Q: The site on bacterial methylthioribulose-1-phosphate dehydratase poses a mixed chemical problem: a helical stretch rich in leucine lies beside a patch where charged and nonpolar side chains mingle. How does a 63-residue minibinder cope with both?

The target sequence is: MDVPAEVARQFQEVGRLLWEAGLVSSHGGNISVRLPDGRVVITCHGSMLGRLAPDDLVVLGEGSSSVAPSMDTALHQGIYAASPAGAVVHAHPRHAIALALAGEALRPRDLEGRHYLGEVVPVVARQEEVPAALTSHAIAVVAGHGSYARGDDLWQALQLTSILEESCQIIWLLRALG

The starting binder is: SPPHLTALQKKQRALRLLERLLRARGRGTAGDDSAAIAEVHRLLDEATDTDSPDFKAEMAQFS

Modelled complex:
């Protein structure tokens, strides 16, 4: 089945915004949506989120695609199985990754971070822990890797990812102050 | 008496002060800045008090 044109446009726009915000670079990151009929559309292996084409999108469970889905496919499916998520964004927010590698708790100090992310953003050691973390939170960080956000749609998951990085930048600056 | 600050205004003021403090330390011109550092934390703590009417009013605009 072909990806619906509206869905493809959303992938392209969200991917571009992730790239422009510096939340992904090169071939990093991947995004997906769950369609109303339950099928999942995900970015292909090796895609560049900043310049997605319709052929960079894979409908999971469709056997005729000429491109492989993202290496993260099983993780995205685990998130969908464990939550009511309509979309997933995997990105590389640099300040969040740096703080997590330093062993810092990700406790937002800004108004938006506290409201949207809660008291603490979970940091997990391995990707396999992400689906469980997302049963009670909308975003989690894998130490040394990146973030996984779930939302009702790609726009909400993008928003959470942006709020996370802004919140972590503030934490980083407070840490530099001493 | 000073004007009342919203939660968002407290955050913005804290971030401006934080930036000034970091710049002064980077130039080597910071003196005893402990009171200013305490003020940054106080403003952020007040701006993120999720039980306060100011926080609830601010976030109601984004729901």
């Amino acid at each position: 089945m072909d990806v619906p044109a509206e869905v493809a446009r959303q992938f392209q726009e969200v991917g571009r915004l992730l790239w422009e915000a510096g939340l992904v670079s090169s071939h990093g990151g991947n995004i997906s949506v769950r369609l109303p009929d339950g099928r999942v559309v995900i970015t292909c292996h090796g895609s560049m989120l900043g310049r997605l084409a319709p052929d960079d999108l894979v409908v999971l469970g469709e056997g005729s695609s000429s491109v492989a889905p993202s290496m993260d496919t099983a993780l995205h499916q685990g998130i969908y199985a464990a939550s009511p998520a309509g979309a997933v964004v995997h990105a590389h927010p640099r300040h969040a990754i740096a703080l997590a590698l330093a062993g810092e708790a990700l406790r937002p100090r800004d108004l938006e971070g506290r409201h949207y992310l809660g008291e603490v953003v979970p940091v997990v050691a391995r990707q396999e822990e992400v689906p469980a973390a997302l049963t009670s939170h909308a975003i989690a960080v894998v130490a040394g890797h990146g973030s996984y956000a779930r939302g009702d749609d790609l726009w909400q998951a993008l928003q959470l990812t942006s709020i996370l990085e802004e919140s972590c930048q503030i934490i980083w600056l407070l840490r530099a102050l001493g | 008496s000073p004007p009342h600050l919203t939660a968002l205004q407290k955050k913005q003021r804290a971030l401006r002060l934080l930036e000034r403090l970091l710049r002064a330390r980077g130039r080597g011109t910071a003196g005893d800045d402990s009171a200013a550092i305490a003020e940054v934390h106080r403003l952020l703590d007040e701006a993120t008090d999720t039980d306060s009417p100011d926080f609830k009013a601010e976030m109601a605009q984004f729901s």

A: Single changes to the binder let us compare the options. Each mutant is judged against the baseline, meaning the best design so far. All structures and outcomes here are computed, and none has been confirmed by experiment.

Q: What happens with A to K at position 7, in the binder's first helix?

A: It is predicted to impair binding severely. A7 only grazes the target's L111, and with lysine there the binder cannot be placed reliably. A long, charged side chain may be hard to accommodate beside that leucine, so alanine stays.

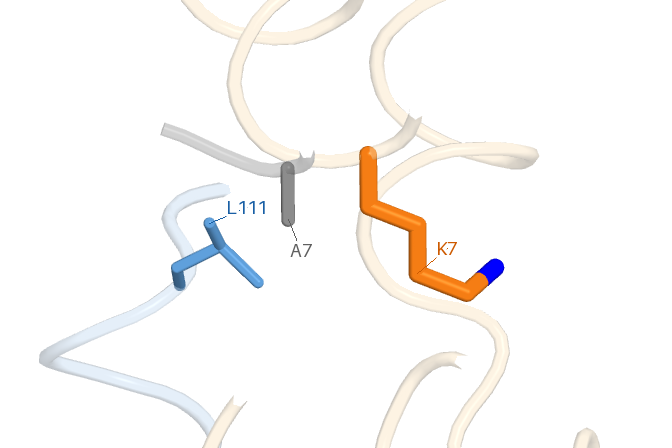
A to K at position 7 near the target's L111, with the old side chain gray, the new one orange and target residues blue. In every panel, a dashed line is a polar contact in that particular model; the text goes by what most predictions agree on, which may be fewer bonds.

Q: And R to M at position 25, farther along that helix?

A: The predicted loss is large. R25 rests against the target's L177 and hydrogen bonds to its backbone. Methionine keeps a long nonpolar chain but cannot donate that bond, which plausibly matters, although the mutant gives no trustworthy structure to check.

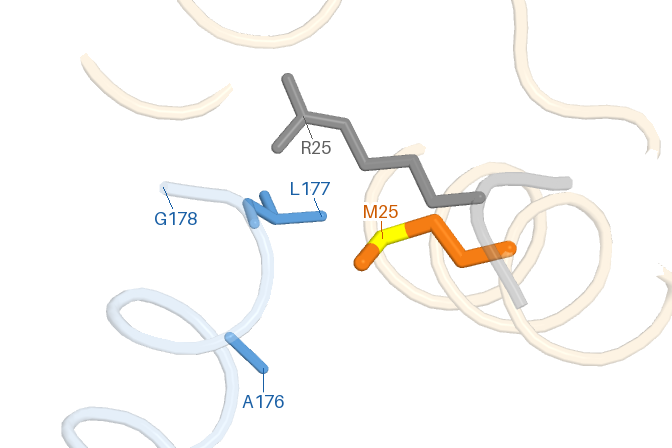
R to M at position 25, with the target's A176, L177 and G178.

Q: How does E to F at position 58, in the third helix, fare?

A: It is predicted to be deleterious. E58 lies against the target's L111, which might seem a natural partner for phenylalanine. The mutant's placement is uncertain, however, so the contacts do not explain the loss.

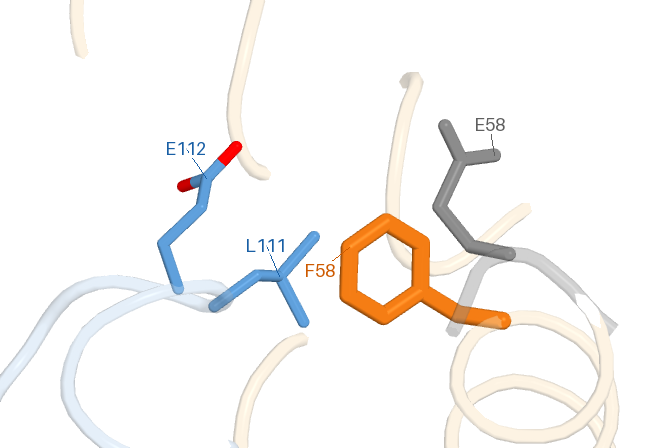
E to F at position 58, beside the target's L111 and E112.

Q: What about M to F at position 59, next door?

A: This is predicted to improve binding, and the mutant becomes the baseline. M59 touches the target's L111 and H115, while F59 keeps both and also reaches Y116. A flat, rigid ring probably fits this partly aromatic surface better than flexible methionine does.

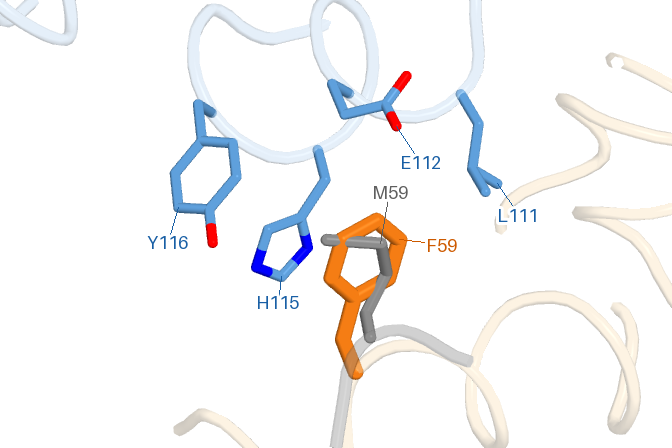
M to F at position 59, with the target's L111, E112, H115 and Y116.

Q: From there, what does F to Q at position 59 do?

A: It brings a predicted loss, so F59 stays. Glutamine hydrogen bonds to the target's H115 and still leans on it, but gives up L111 and Y116. Elsewhere, the binder's T48 picks up the target's R109, and its F62 meets L111 and H115. These additions apparently cannot replace the ring's nonpolar coverage.

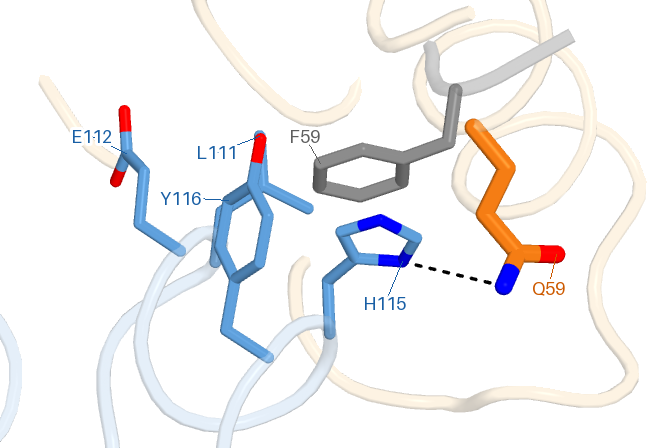
F to Q at position 59, among the target's L111, E112, H115 and Y116.

Q: What of T to P at position 50, in the loop before the third helix?

A: That is predicted to be damaging. T50 sits against the target's R114, whereas proline finds no lasting partner. Proline restricts the backbone, so it may also hold the loop in a less suitable shape.

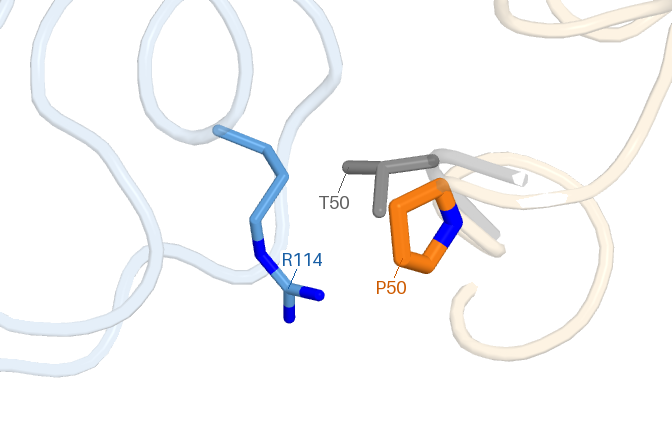
T to P at position 50, near the target's R114.

Q: How about F to D at position 55, in the third helix?

A: A large loss is predicted. In the baseline, F55 nestles against the target's L111, R114 and H115, and the mutant has no dependable bound arrangement. Aspartate could in principle pair with arginine, but it removes a broad nonpolar face and is costly to bury, which likely outweighs any attraction.

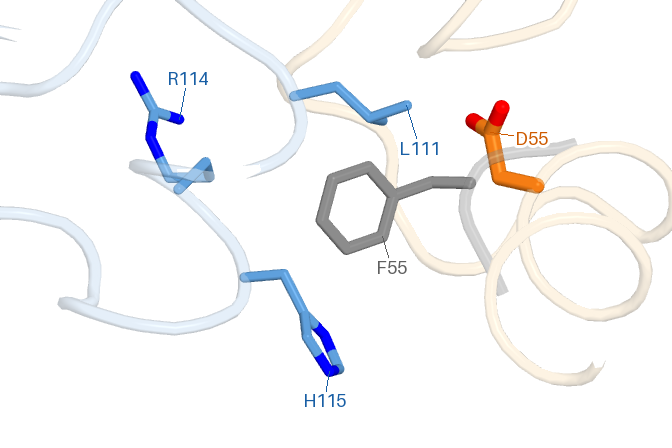
F to D at position 55, overlaid on the baseline's pose, with the target's L111, R114 and H115.

Q: And D to A at position 45, in the second helix?

A: It is predicted to impair binding. D45 forms a salt bridge with the target's R109, while alanine makes no consistent contact. The charge pair therefore seems to contribute to the interface.

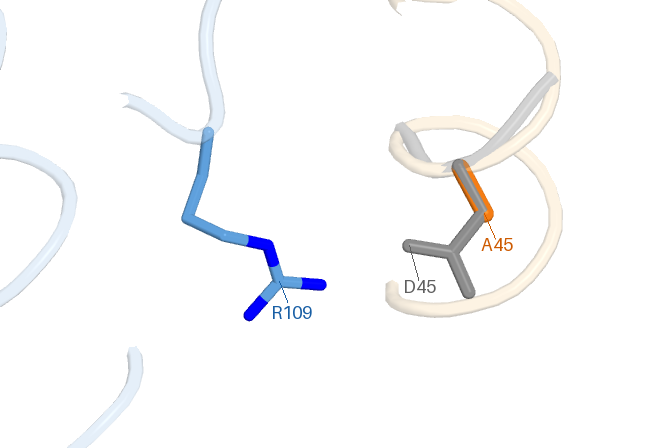
D to A at position 45, with the target's R109.

Q: Back in the first helix, what follows from L to F at position 18?

A: The change is predicted to be strongly deleterious. L18 fits among the target's L173, L174 and L177, and the mutant cannot be positioned with confidence. Both side chains are nonpolar, so the ring's bulk or shape is the likely trouble.

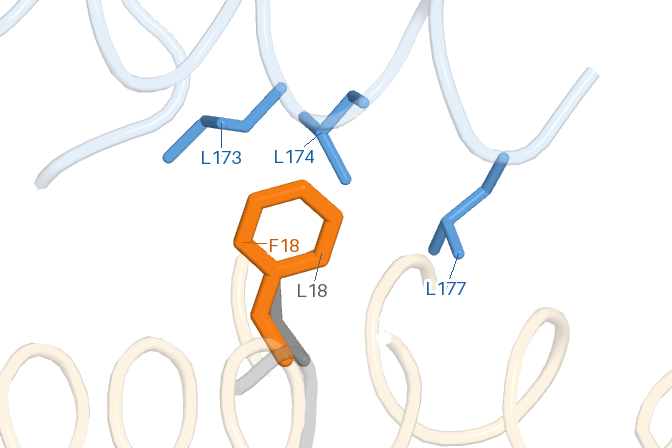
L to F at position 18, overlaid on the baseline's pose, with the target's L173, L174 and L177.

Q: What does T to K at position 48, in the second helix, give?

A: It gives a large predicted loss. T48 tucks against the target's D110 and R114, and its backbone hydrogen bonds to R114. No reliable complex emerges for lysine, which may crowd this close approach while bringing positive charge near the target's arginines.

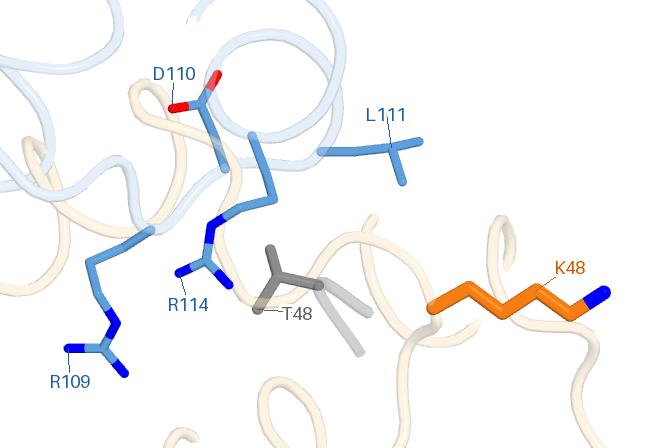
T to K at position 48, overlaid on the baseline's pose, with the target's R109, D110, L111 and R114.

Q: And L to W at position 22, in the first helix?

A: Binding is predicted to be impaired. L22 touches the target's L173 and L177. Tryptophan keeps those, adds A176 and hydrogen bonds to the backbone of L173, while the binder's H41 gains the target's L174. The contacts do not explain this result, a reminder that touching more need not mean fitting better.

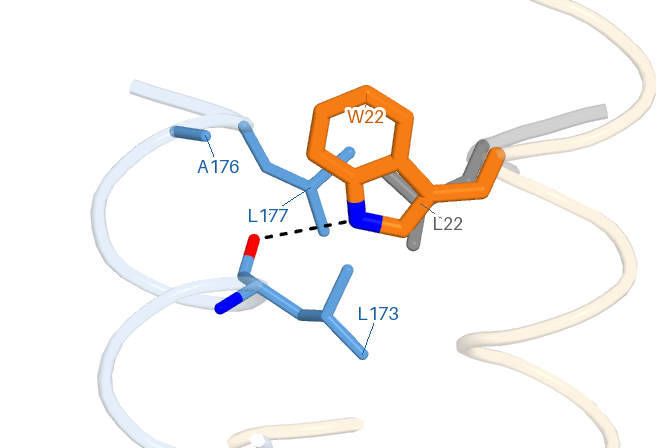
L to W at position 22, with the target's L173, A176 and L177.

Q: What about K to Q at position 11, on the same helix?

A: It is predicted to be advantageous, and Q11 joins F59 in the baseline. K11 touches the target's L111 and forms a salt bridge with E112. Glutamine gives up the bridge, lies against D110 and L111, and hydrogen bonds to the backbone of L111. The binder's A7 also settles onto L111 as its E58 leaves. A close backbone bond may be worth more here than a flexible charge pair.

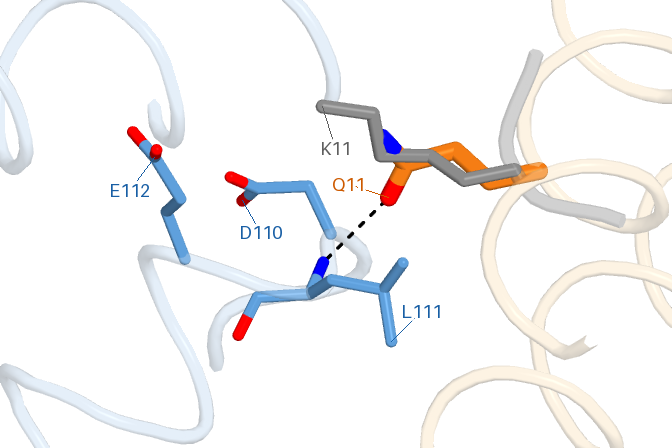
K to Q at position 11, with the target's D110, L111 and E112.

Q: How does L to K at position 18 compare with that baseline?

A: It is predicted to be highly damaging. Lysine still reaches the target's L174 and L177 but loses L173. The main cost is probably that of putting a charge among leucines, with nothing to balance it.

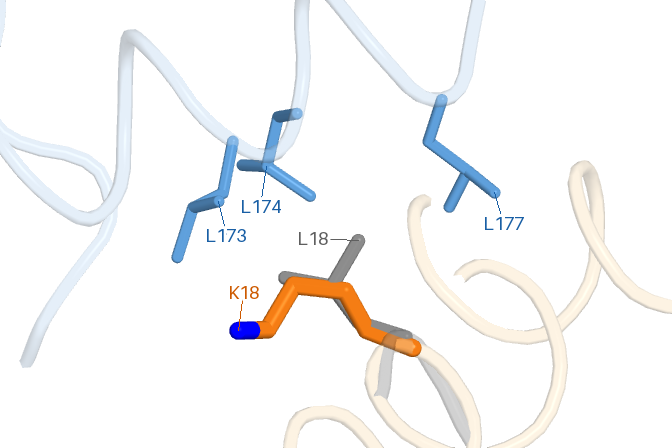
L to K at position 18, facing the target's L173, L174 and L177.

Q: And L to F at position 18, now with Q11 present?

A: Again the predicted loss is large. Phenylalanine touches the same target leucines as L18, but the binder's L15 loses the target's I170, and its L22 loses L173. This suggests that the ring props its neighbors away from the surface.

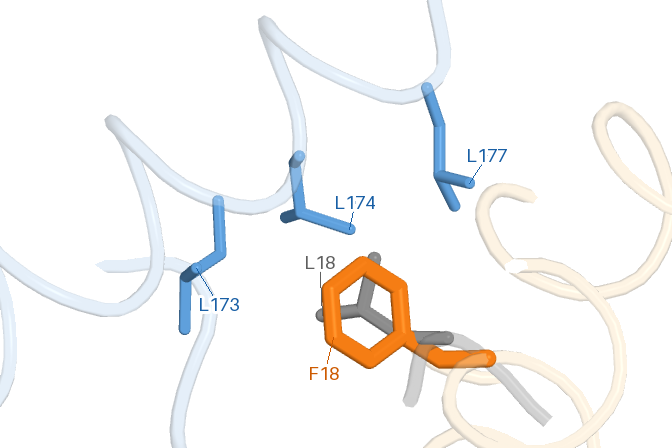
L to F at position 18, against the target's L173, L174 and L177.

Q: What happens with F to Y at position 62, near the binder's C-terminus?

A: The change is predicted to be neutral and is not kept. F62 only brushes the target's Y116, and tyrosine has no persistent contact, so the added hydroxyl seems to have little to act on.

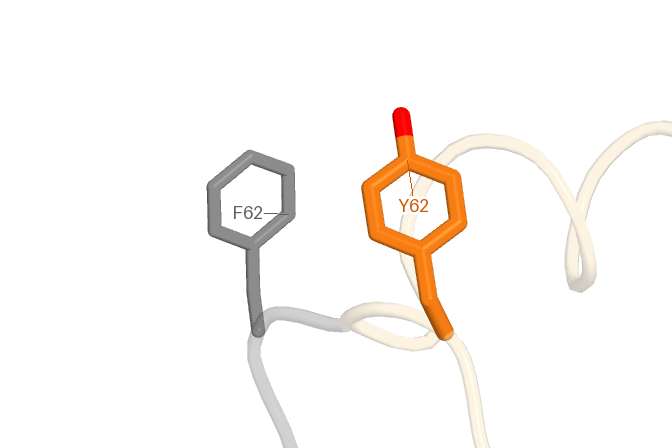
F to Y at position 62, with the old binder overlaid on the new pose and no target residue near enough to draw.

Q: How about E to Y at position 58?

A: A gain is predicted, and Y58 enters the baseline. E58 has no regular partner in this setting, whereas tyrosine lies against the target's L111, probably covering it while leaving the hydroxyl in water. Phenylalanine here is a predicted loss, but in a binder lacking Q11 and F59, so the difference could lie in the hydroxyl, the surroundings or both.

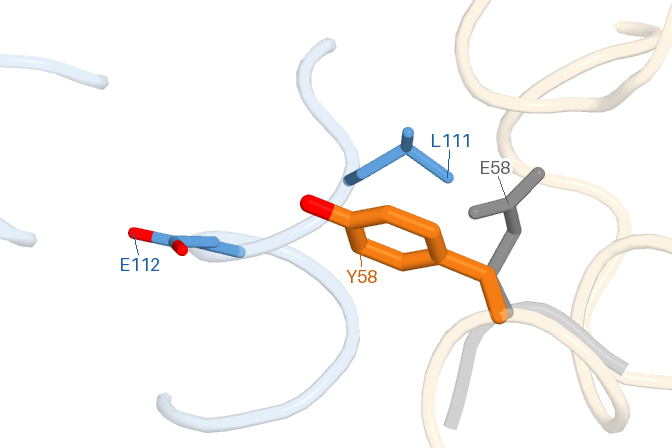
E to Y at position 58, beside the target's L111 and E112.

Q: What does I to A at position 37, in the second helix, do?

A: It is predicted to be tolerated, with no clear gain, so I37 stays. Alanine still touches the target's L177, while the binder's V40 and H41 gain contact with L177 and L174, respectively. These neighbors may make up for the lost bulk.

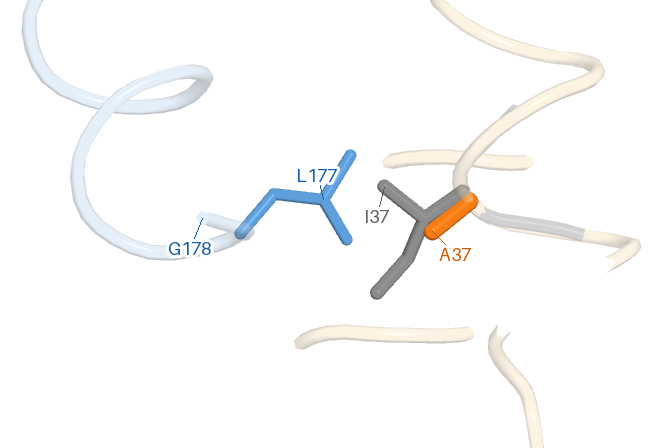
I to A at position 37, near the target's L177 and G178.

Q: And L to V at position 18?

A: Predicted binding is essentially unchanged, and the baseline keeps L18. Valine retains the target's L177 but no longer reaches L173 or L174. Lost contact alone thus seems affordable, which points to bulk and charge as the problems with phenylalanine and lysine.

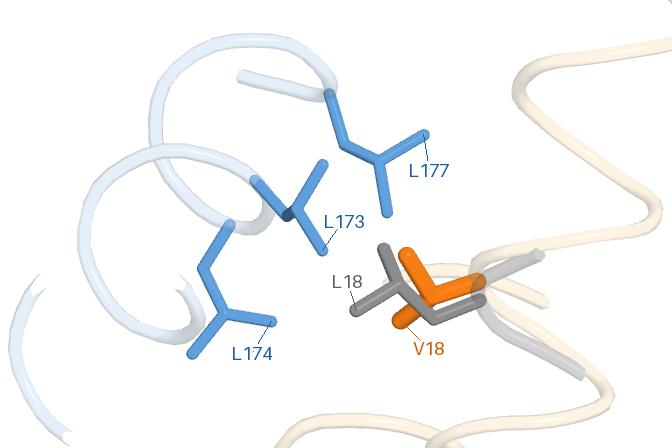
L to V at position 18, with the target's L173, L174 and L177.

Q: Which design comes out best overall?

A: It combines K to Q at position 11, E to Y at position 58 and M to F at position 59. Its interface is confidently modelled, and the predicted gain over the start is large.

Its sequence is: SPPHLTALQKQQRALRLLERLLRARGRGTAGDDSAAIAEVHRLLDEATDTDSPDFKAYFAQFS

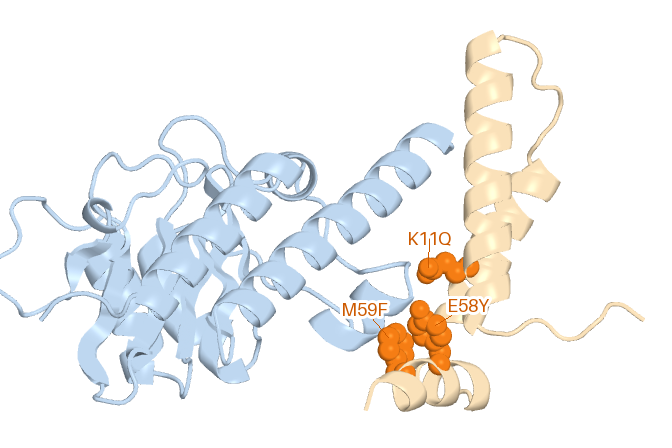
The whole final complex, with the target pale blue, the binder pale orange and side chains that differ from the start as orange spheres.

Q: So what does this target want from a binder?

A: Along the target's helix from I170 to L177, the predictions favor an aliphatic face, supplied by the binder's L15, L18, L21, L22, I37 and L44, with R25 bonding to the target's backbone. Smaller nonpolar residues are tolerated at positions 18 and 37.

Around the target's L111 and H115, they favor the binder's aromatic F55, Y58 and F59, a small residue at position 7, and glutamine at position 11 for a backbone hydrogen bond. The target's R109 is best paired with the binder's D45, and its R114 with threonines at positions 48 and 50.

In the binder, the predictions argue against large rings at positions 18 and 22, lysine at 7, 18 or 48, proline at 50, and trading the rings at 55 and 59 for polar side chains.